# Mutations in a minibinder against a pRiA4b Orf3-like protein

The target was a bacterial plasmid pRiA4b Orf3-like domain-containing protein.

Target sequence: MEKQYLLKVYPAKKSRVAWRKIEICGNDTLTDLCTIILDAFNFDHNHFYEFCMDNRPYSNNAYTIDRDTDYPEINIVIDTMELYEKQKISLHYDFGDDWMFTIDVVKIVSVENYFKPHVIGSKGKVKQY

Starting binder: GLEELKKEVEKLLEEIKELMEKGPTSEASIKAYYFMKNIFERSVKRYEKDGSEPVKATADWVYSESIYVLKKLLERVLAEQ

Here is the predicted structure of the unmutated complex.
């Protein structure tokens, strides 16, 4: 049995005209979550990032690479984060351009089998540069 | 090399610090400054403790990305003055 998270992700300041719905299993990490979000919006993977639990950039309440990871990995397993339905967290990507993606935890369910992170719905586009 | 990257980060941090001491600086810029200073200093200490090739590669990346971020922060702080 695996926990599956249905997430709705959108750029916070670029308007609500662009969003992605993503499914990810709780055995994956925040590195995996960052990867699927950036891929879903066609962003590169070349910058610092953090997950802000209080939705504020540069906060003390965040998961960041300063936890002795070898490269910009955040190898925190999603199931250990105690996420809950209707929770909002943020991906702060690229500390030069300060992209903020809001991540709404829409639903948490049990499923029989692991799935790789994937997009199940999408609207709009944004340009990274 | 790595030492040259480190010195460039240190120079940018000092330049931004001097501007913050001399003029108006937004709360957001101050937070970004200390956040980046902390990331950089932890990377320096990690490399001093463990000089292995993976840790060196990580330091190279961190210092290079810090230079990018701090140059943008410097532009922002200058505009706030």
């Amino acid at each position: 049995m695996e926990k599956q998270y249905l997430l709705k992700v959108y750029p916070a300041k670029k308007s609500r005209v662009a969003w992605r719905k993503i499914e990810i299993c709780g055995n994956d990490t925040l590195t995996d979550l960052c990867t699927i979000i950036l891929d879903a919006f066609n962003f590169d993977h070349n910058h610092f990032y953090e997950f802000c639990m209080d939705n504020r950039p540069y906060s003390n309440n965040a998961y960041t690479i300063d936890r002795d990871t070898d490269y910009p990995e955040i190898n925190i397993v999603i199931d250990t984060m105690e996420l809950y339905e209707k929770q909002k967290i943020s991906l702060h990507y690229d500390f030069g351009d300060d992209w903020m993606f809001t991540i709404d935890v829409v639903k948490i369910v049990s499923v029989e089998n692991y799935f790789k992170p994937h997009v199940i719905g999408s609207k709009g586009k944004v340009k990274q540069y | 090399g790595l030492e040259e990257l480190k010195k460039e980060v240190e120079k940018l941090l000092e330049e931004i610090k001097e501007l913050m001491e001399k003029g108006p600086t937004s709360e957001a810029s101050i937070k970004a400054y200390y956040f980046m200073k902390n990331i950089f200093e932890r990377s320096v200490k990690r490399y001093e403790k463990d000089g292995s090739e993976p840790v060196k590669a990580t330091a190279d990346w961190v210092y290079s990305e810090s230079i990018y971020v701090l140059k943008k922060l410097l532009e922002r702080v200058l505009a706030e003055q």

All structures and changes in binding reported here were predicted, and none was measured.

## Candidate 1: R46→A/W61→K

In the starting binder, the first template, R46 on helix 2 formed a salt bridge with target D70 and hydrogen bonds to the D68 and T69 backbone. Binder W61 on helix 3 lay against target H47, F48 and P72. Introducing R46→A/W61→K left predicted affinity about unchanged, and the template was kept.

A46 made no steady contact and K61 only grazed target Y71. Binder T58 lost its packing against target D70, while binder R42 gained a salt bridge to target D68, which may have offset some of the losses.

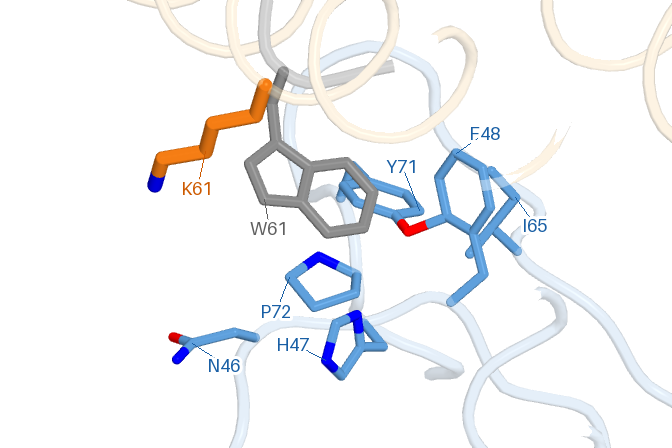
W61→K, with the old side chain gray, the new one orange, and target N46, H47, F48, I65, Y71 and P72 blue. In every panel, a dashed line is a polar contact in that particular model; the discussion ignores those that don't recur across predictions.

## Candidate 2: Y68→K/R76→N

On helix 3, binder Y68 rested against target H47, D94 and G96 and hydrogen-bonded to D94, while binder R76 paired with target D98. Predicted engagement of the target by the Y68→K/R76→N variant waned sharply.

Neither new residue held a steady contact, and binder K72 lost its salt bridge to target D97. Lysine probably could not replace the ring's packing, even beside acidic residues, although the two mutations were not separated.

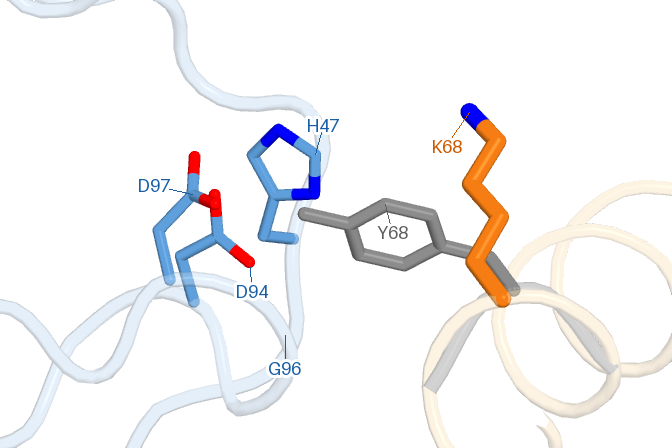
Y68→K with target H47, D94, G96 and D97.

## Candidate 3: E65→F

Binder E65 on helix 3 touched target H47 and F48 and hydrogen-bonded to H47, close to the like charge of D94. The E65→F variant was scored, and the computed verdict was strongly detrimental.

The binder could not be placed reliably on the target. Phenylalanine removed the charge repulsion, but the missing hydrogen bond and added bulk plausibly cost much more.

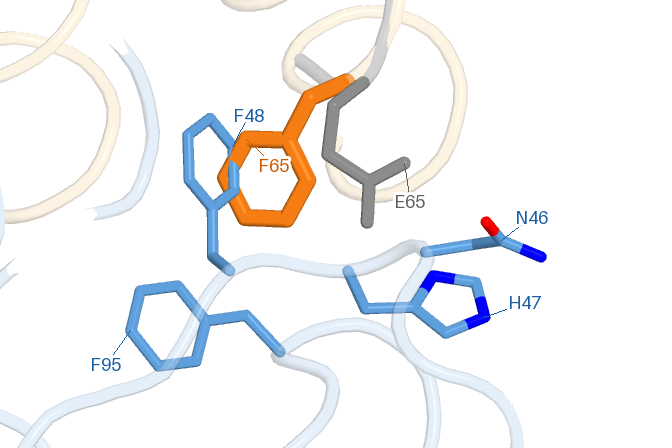
E65→F laid onto the template's pose, with target N46, H47, F48 and F95.

## Candidate 4: R42→N/Y68→K

Binder R42 on helix 2 leaned on target D66, and binder Y68 sat against target H47, D94 and G96. When R42→N/Y68→K was introduced, the modelled complex was far weaker.

No dependable binding geometry emerged. Y68→K had now accompanied a large loss with two different partner mutations, which pointed to the tyrosine as the likely cause without isolating it.

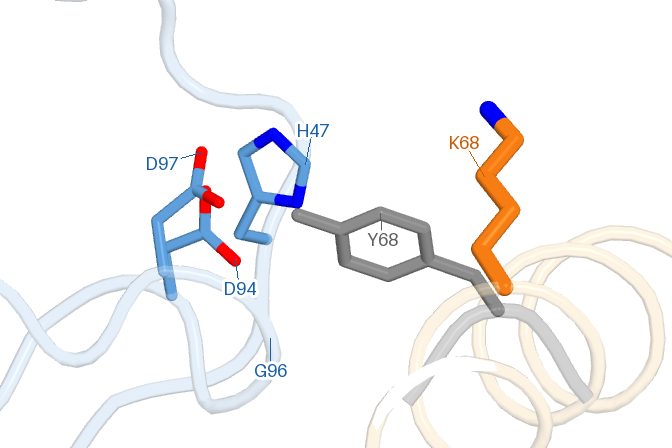
Y68→K beside target H47, D94, G96 and D97.

## Candidate 5: R46→F/E65→N

Binder R46 made polar contacts with target D68, T69 and D70, and binder E65 touched target F48 and hydrogen-bonded to H47. For the R46→F/E65→N variant, the interface was predicted to bind worse.

F46 merely brushed target D68, and binder R42 picked up target R67. N65 stayed against target F48 but lost H47. Since R46 had seemed dispensable in candidate 1, the likelier problem was that asparagine fell short of the histidine.

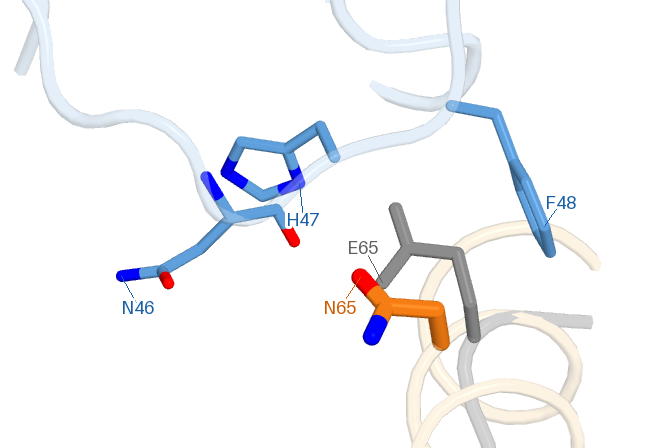
E65→N with target N46, H47 and F48.

## Candidate 6: I39→V

Binder I39 on helix 2 made hydrophobic contact with target F48. Introducing I39→V left computed affinity essentially unchanged, and it was not carried forward.

V39 still reached target F48 and also touched I65, while binder T58 lost its packing against target D70. The smaller branched side chain apparently covered this patch about equally well.

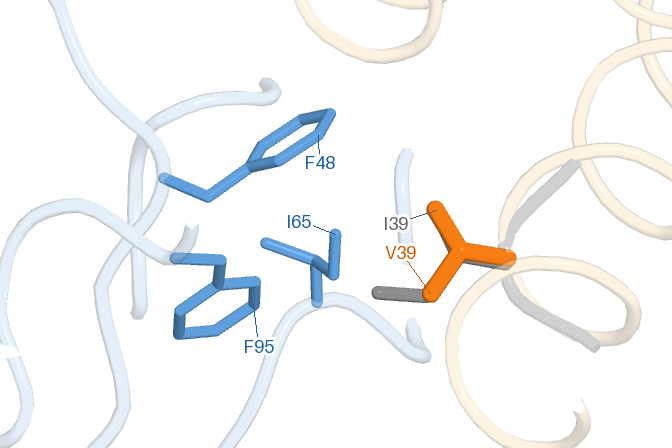
I39→V with target F48, I65 and F95.

## Candidate 7: R46→L

Binder R46 held the backbone of target D68 and T69 and the charge of D70. Modelled engagement by the R46→L variant persisted at about the same level, so the template stood.

L46 only skimmed target T69, and binder T58 again lost its packing against target D70. The arginine's polar bonds seemed to add little overall, perhaps because water could satisfy this loop just as well.

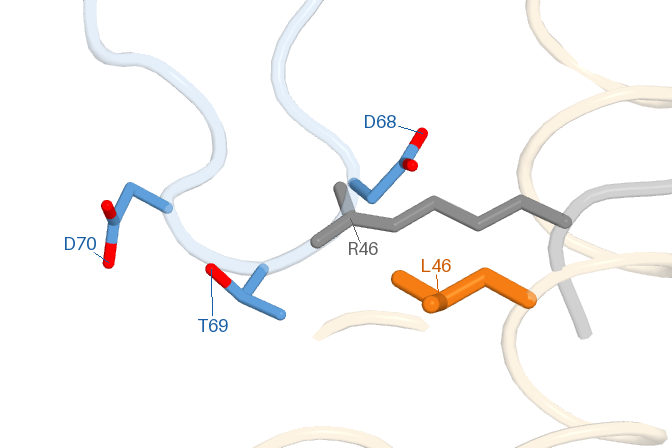
R46→L with target D68, T69 and D70.

## Candidate 8: V69→H

Binder V69 on helix 3 pressed against target F95. Scoring the V69→H variant returned a strongly detrimental prediction.

The modelled arrangement was too uncertain to yield contacts. A larger, polar ring probably fitted poorly where a compact hydrophobic group had met the target's phenylalanine.

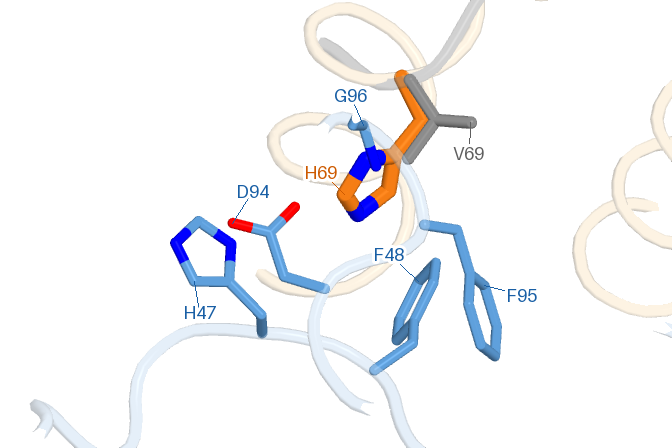
V69→H with target H47, F48, D94, F95 and G96.

## Candidate 9: K45→E/T58→S

Binder K45 on helix 2 had no steady target contact. Binder T58 on helix 3 touched target D70 and hydrogen-bonded to its backbone. When K45→E/T58→S was introduced, the predicted complex was tighter, and this candidate became the template.

E45 also stayed off the target, S58 lay against target D70 without the hydrogen bond, and binder R42 gained contact with target R67. These contacts did not explain the gain, and neither mutation could be credited alone.

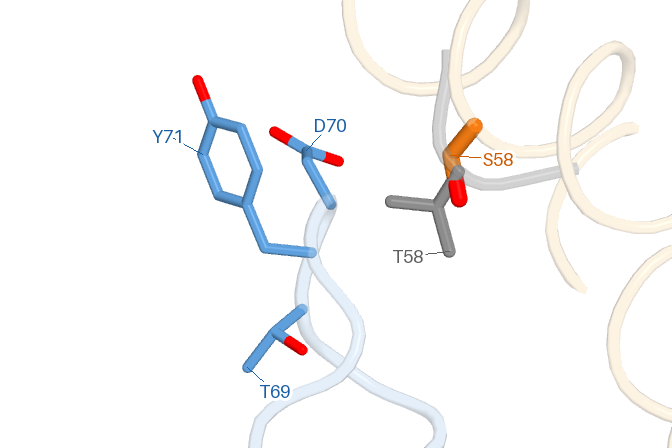
T58→S with target T69, D70 and Y71.

## Candidate 10: A28→F

Binder A28 on helix 2 scarcely reached target Y58. For the A28→F variant, the interface was predicted to bind better, and the mutation joined the template.

F28 lay against target P57 and Y58, although the salt bridge between binder R76 and target D98 disappeared. Proline and tyrosine rings are good partners for an aromatic side chain, and phenylalanine likely buried surface that alanine had left open.

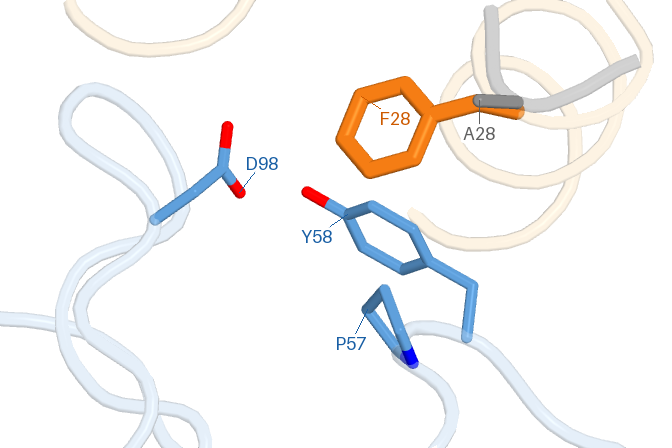
A28→F with target P57, Y58 and D98.

## Candidate 11: A32→W

One turn along helix 2, binder A32 already sat against target Y58. Introducing A32→W greatly decreased predicted affinity.

W32 contacted target Y58 and F95, and binder R42 gained a salt bridge to target D68, so the contacts alone did not account for the loss. The bulky indole may have wedged apart surfaces that fitted closely around alanine.

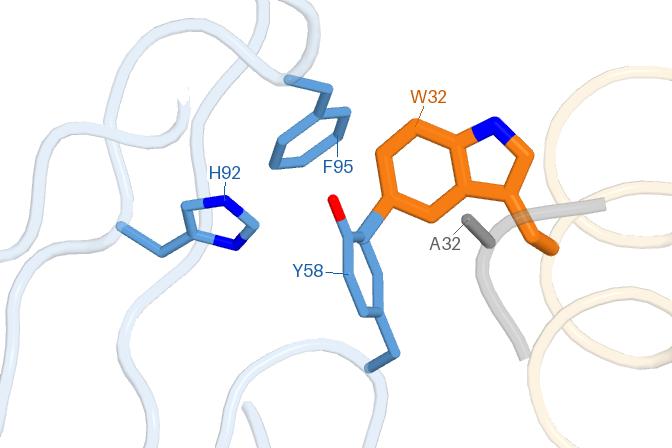
A32→W with target Y58, H92 and F95.

## Candidate 12: S66→W

Binder S66 on helix 3 made only glancing contact with target F48. Computed engagement by the S66→W variant persisted largely unchanged, and the mutation was not kept.

W66 settled against target F48, but binder M36 and I39 lost that residue, and binder R46 lost target D68. Binder K31 and M36 gained target Y58, and binder F28 reached target D98. Tryptophan appeared to redistribute the packing without improving it.

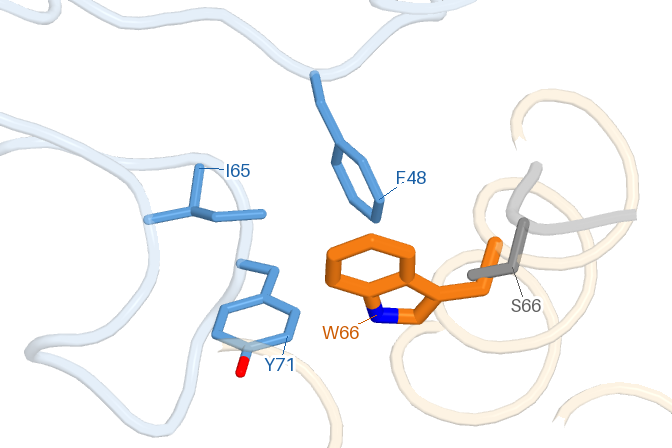
S66→W with target F48, I65 and Y71.

## Candidate 13: F35→R/S58→G

Binder F35 on helix 2 lay against target E50, Y58, T64 and F95. In this template's model, binder S58 touched target D70 and hydrogen-bonded to its backbone. The F35→R/S58→G variant was scored, and the predicted verdict was beneficial, making it the new template.

R35 kept contact with target E50 and Y58, adding a salt bridge to E50 and a hydrogen bond to the S59 backbone. G58 hardly touched target D70. Arginine plausibly supplied the charge partner that phenylalanine could not, though its share of the gain was not isolated.

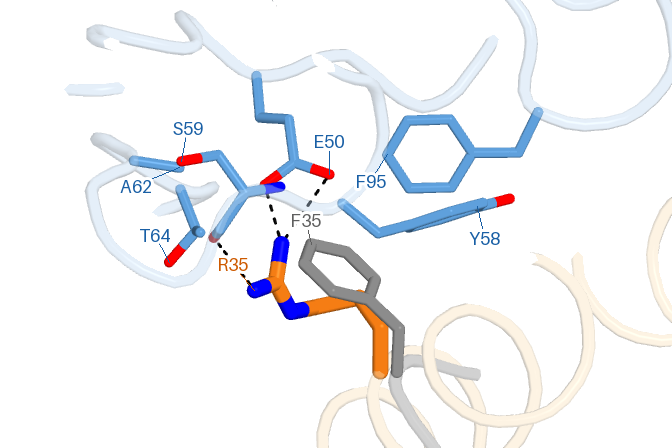
F35→R with target E50, Y58, S59, A62, T64 and F95.

## Candidate 14: V55→K

Binder V55 on helix 3 had no lasting contact with the target. When V55→K was introduced, the modelled complex was about as tight as before, and valine was retained.

K55 only brushed target D68 and D70. The charges were complementary, but probably too loosely paired to matter.

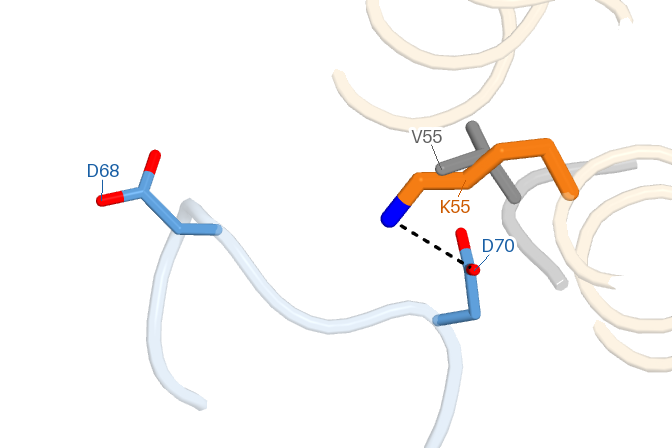
V55→K with target D68 and D70.

## Candidate 15: W61→F

Binder W61 covered target H47, F48 and P72. For the W61→F variant, the interface was predicted to bind much the same, and the template stayed.

F61 preserved those contacts and added target N46. A smaller ring seemed sufficient, and the tolerance of lysine in candidate 1 suggested that this position was not decisive.

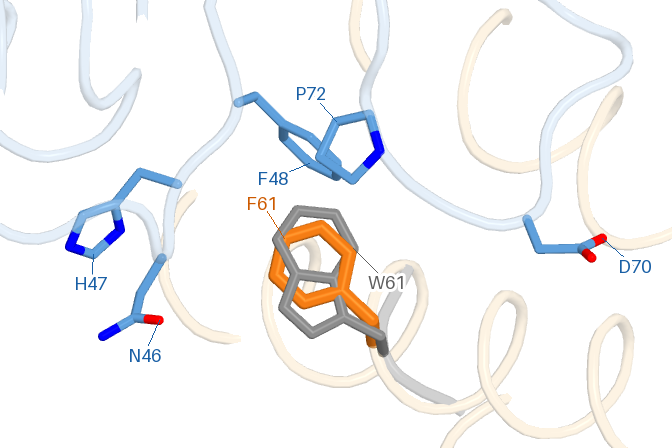
W61→F with target N46, H47, F48, D70 and P72.

## Candidate 16: R42→K/G58→N

Binder R42 lay against the like-charged target R67, and binder G58 was at the edge of contact with target D70. Introducing R42→K/G58→N left expected affinity about unchanged, and neither mutation was kept.

K42 retained both the contact and the like charge. N58 hydrogen-bonded to the backbone of target T69, as did binder R46 once more. Polar bonds to this loop again appeared to be worth little.

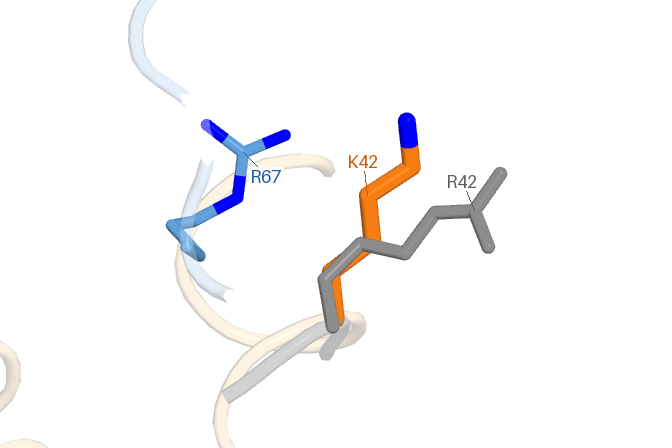
R42→K with target R67.

## Candidate 17: R46→I

In this template, binder R46 simply rested against target D68. Predicted engagement by the R46→I variant persisted at a similar level, and the template was retained.

I46 touched target R67. Binder I39 reached target I65, and binder R42 and R76 formed salt bridges with target D66 and D98, respectively. The result fitted a permissive position 46 and a small net return from peripheral charge pairs.

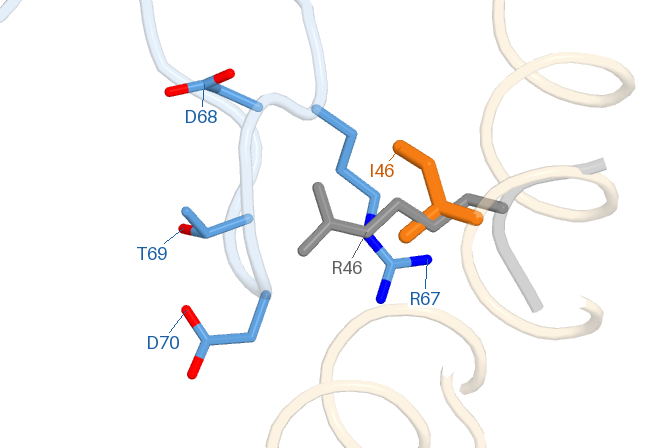
R46→I with target R67, D68, T69 and D70.

## The best design and what the target favored

Candidate 13 was the best overall. It carried A28→F/F35→R/K45→E/T58→G relative to the start and was predicted to bind far better, with a confidently modelled interface.

Final binder: GLEELKKEVEKLLEEIKELMEKGPTSEFSIKAYYRMKNIFERSVERYEKDGSEPVKAGADWVYSESIYVLKKLLERVLAEQ

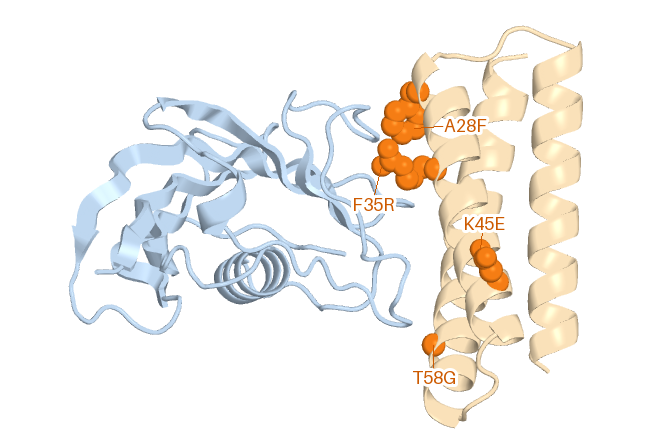
The final complex, with the target pale blue, the binder pale orange and the side chains that differ from the start as orange spheres.

On binder helix 2, the predictions favored an aromatic ring at 28 against target P57 and Y58, a small residue at 32 beside Y58, and isoleucine or valine at 39 against target F48. They also favored arginine at 35, paired with target E50, although it was assessed only together with glycine at 58.

On helix 3, they favored glutamate at 65 to hydrogen-bond with target H47, tyrosine at 68 against target H47, D94 and G96, and a compact hydrophobic residue at 69 against target F48 and F95. Binder positions 46, 55, 58, 61 and 66 tolerated the replacements seen in neutral candidates, and extra polar contacts with the target's loop from D66 to D70 brought no clear benefit. The changes to avoid, by these predictions, were a bulky ring at 32 or 65, histidine at 69 and, judging from paired mutations, asparagine at 65 and lysine at 68.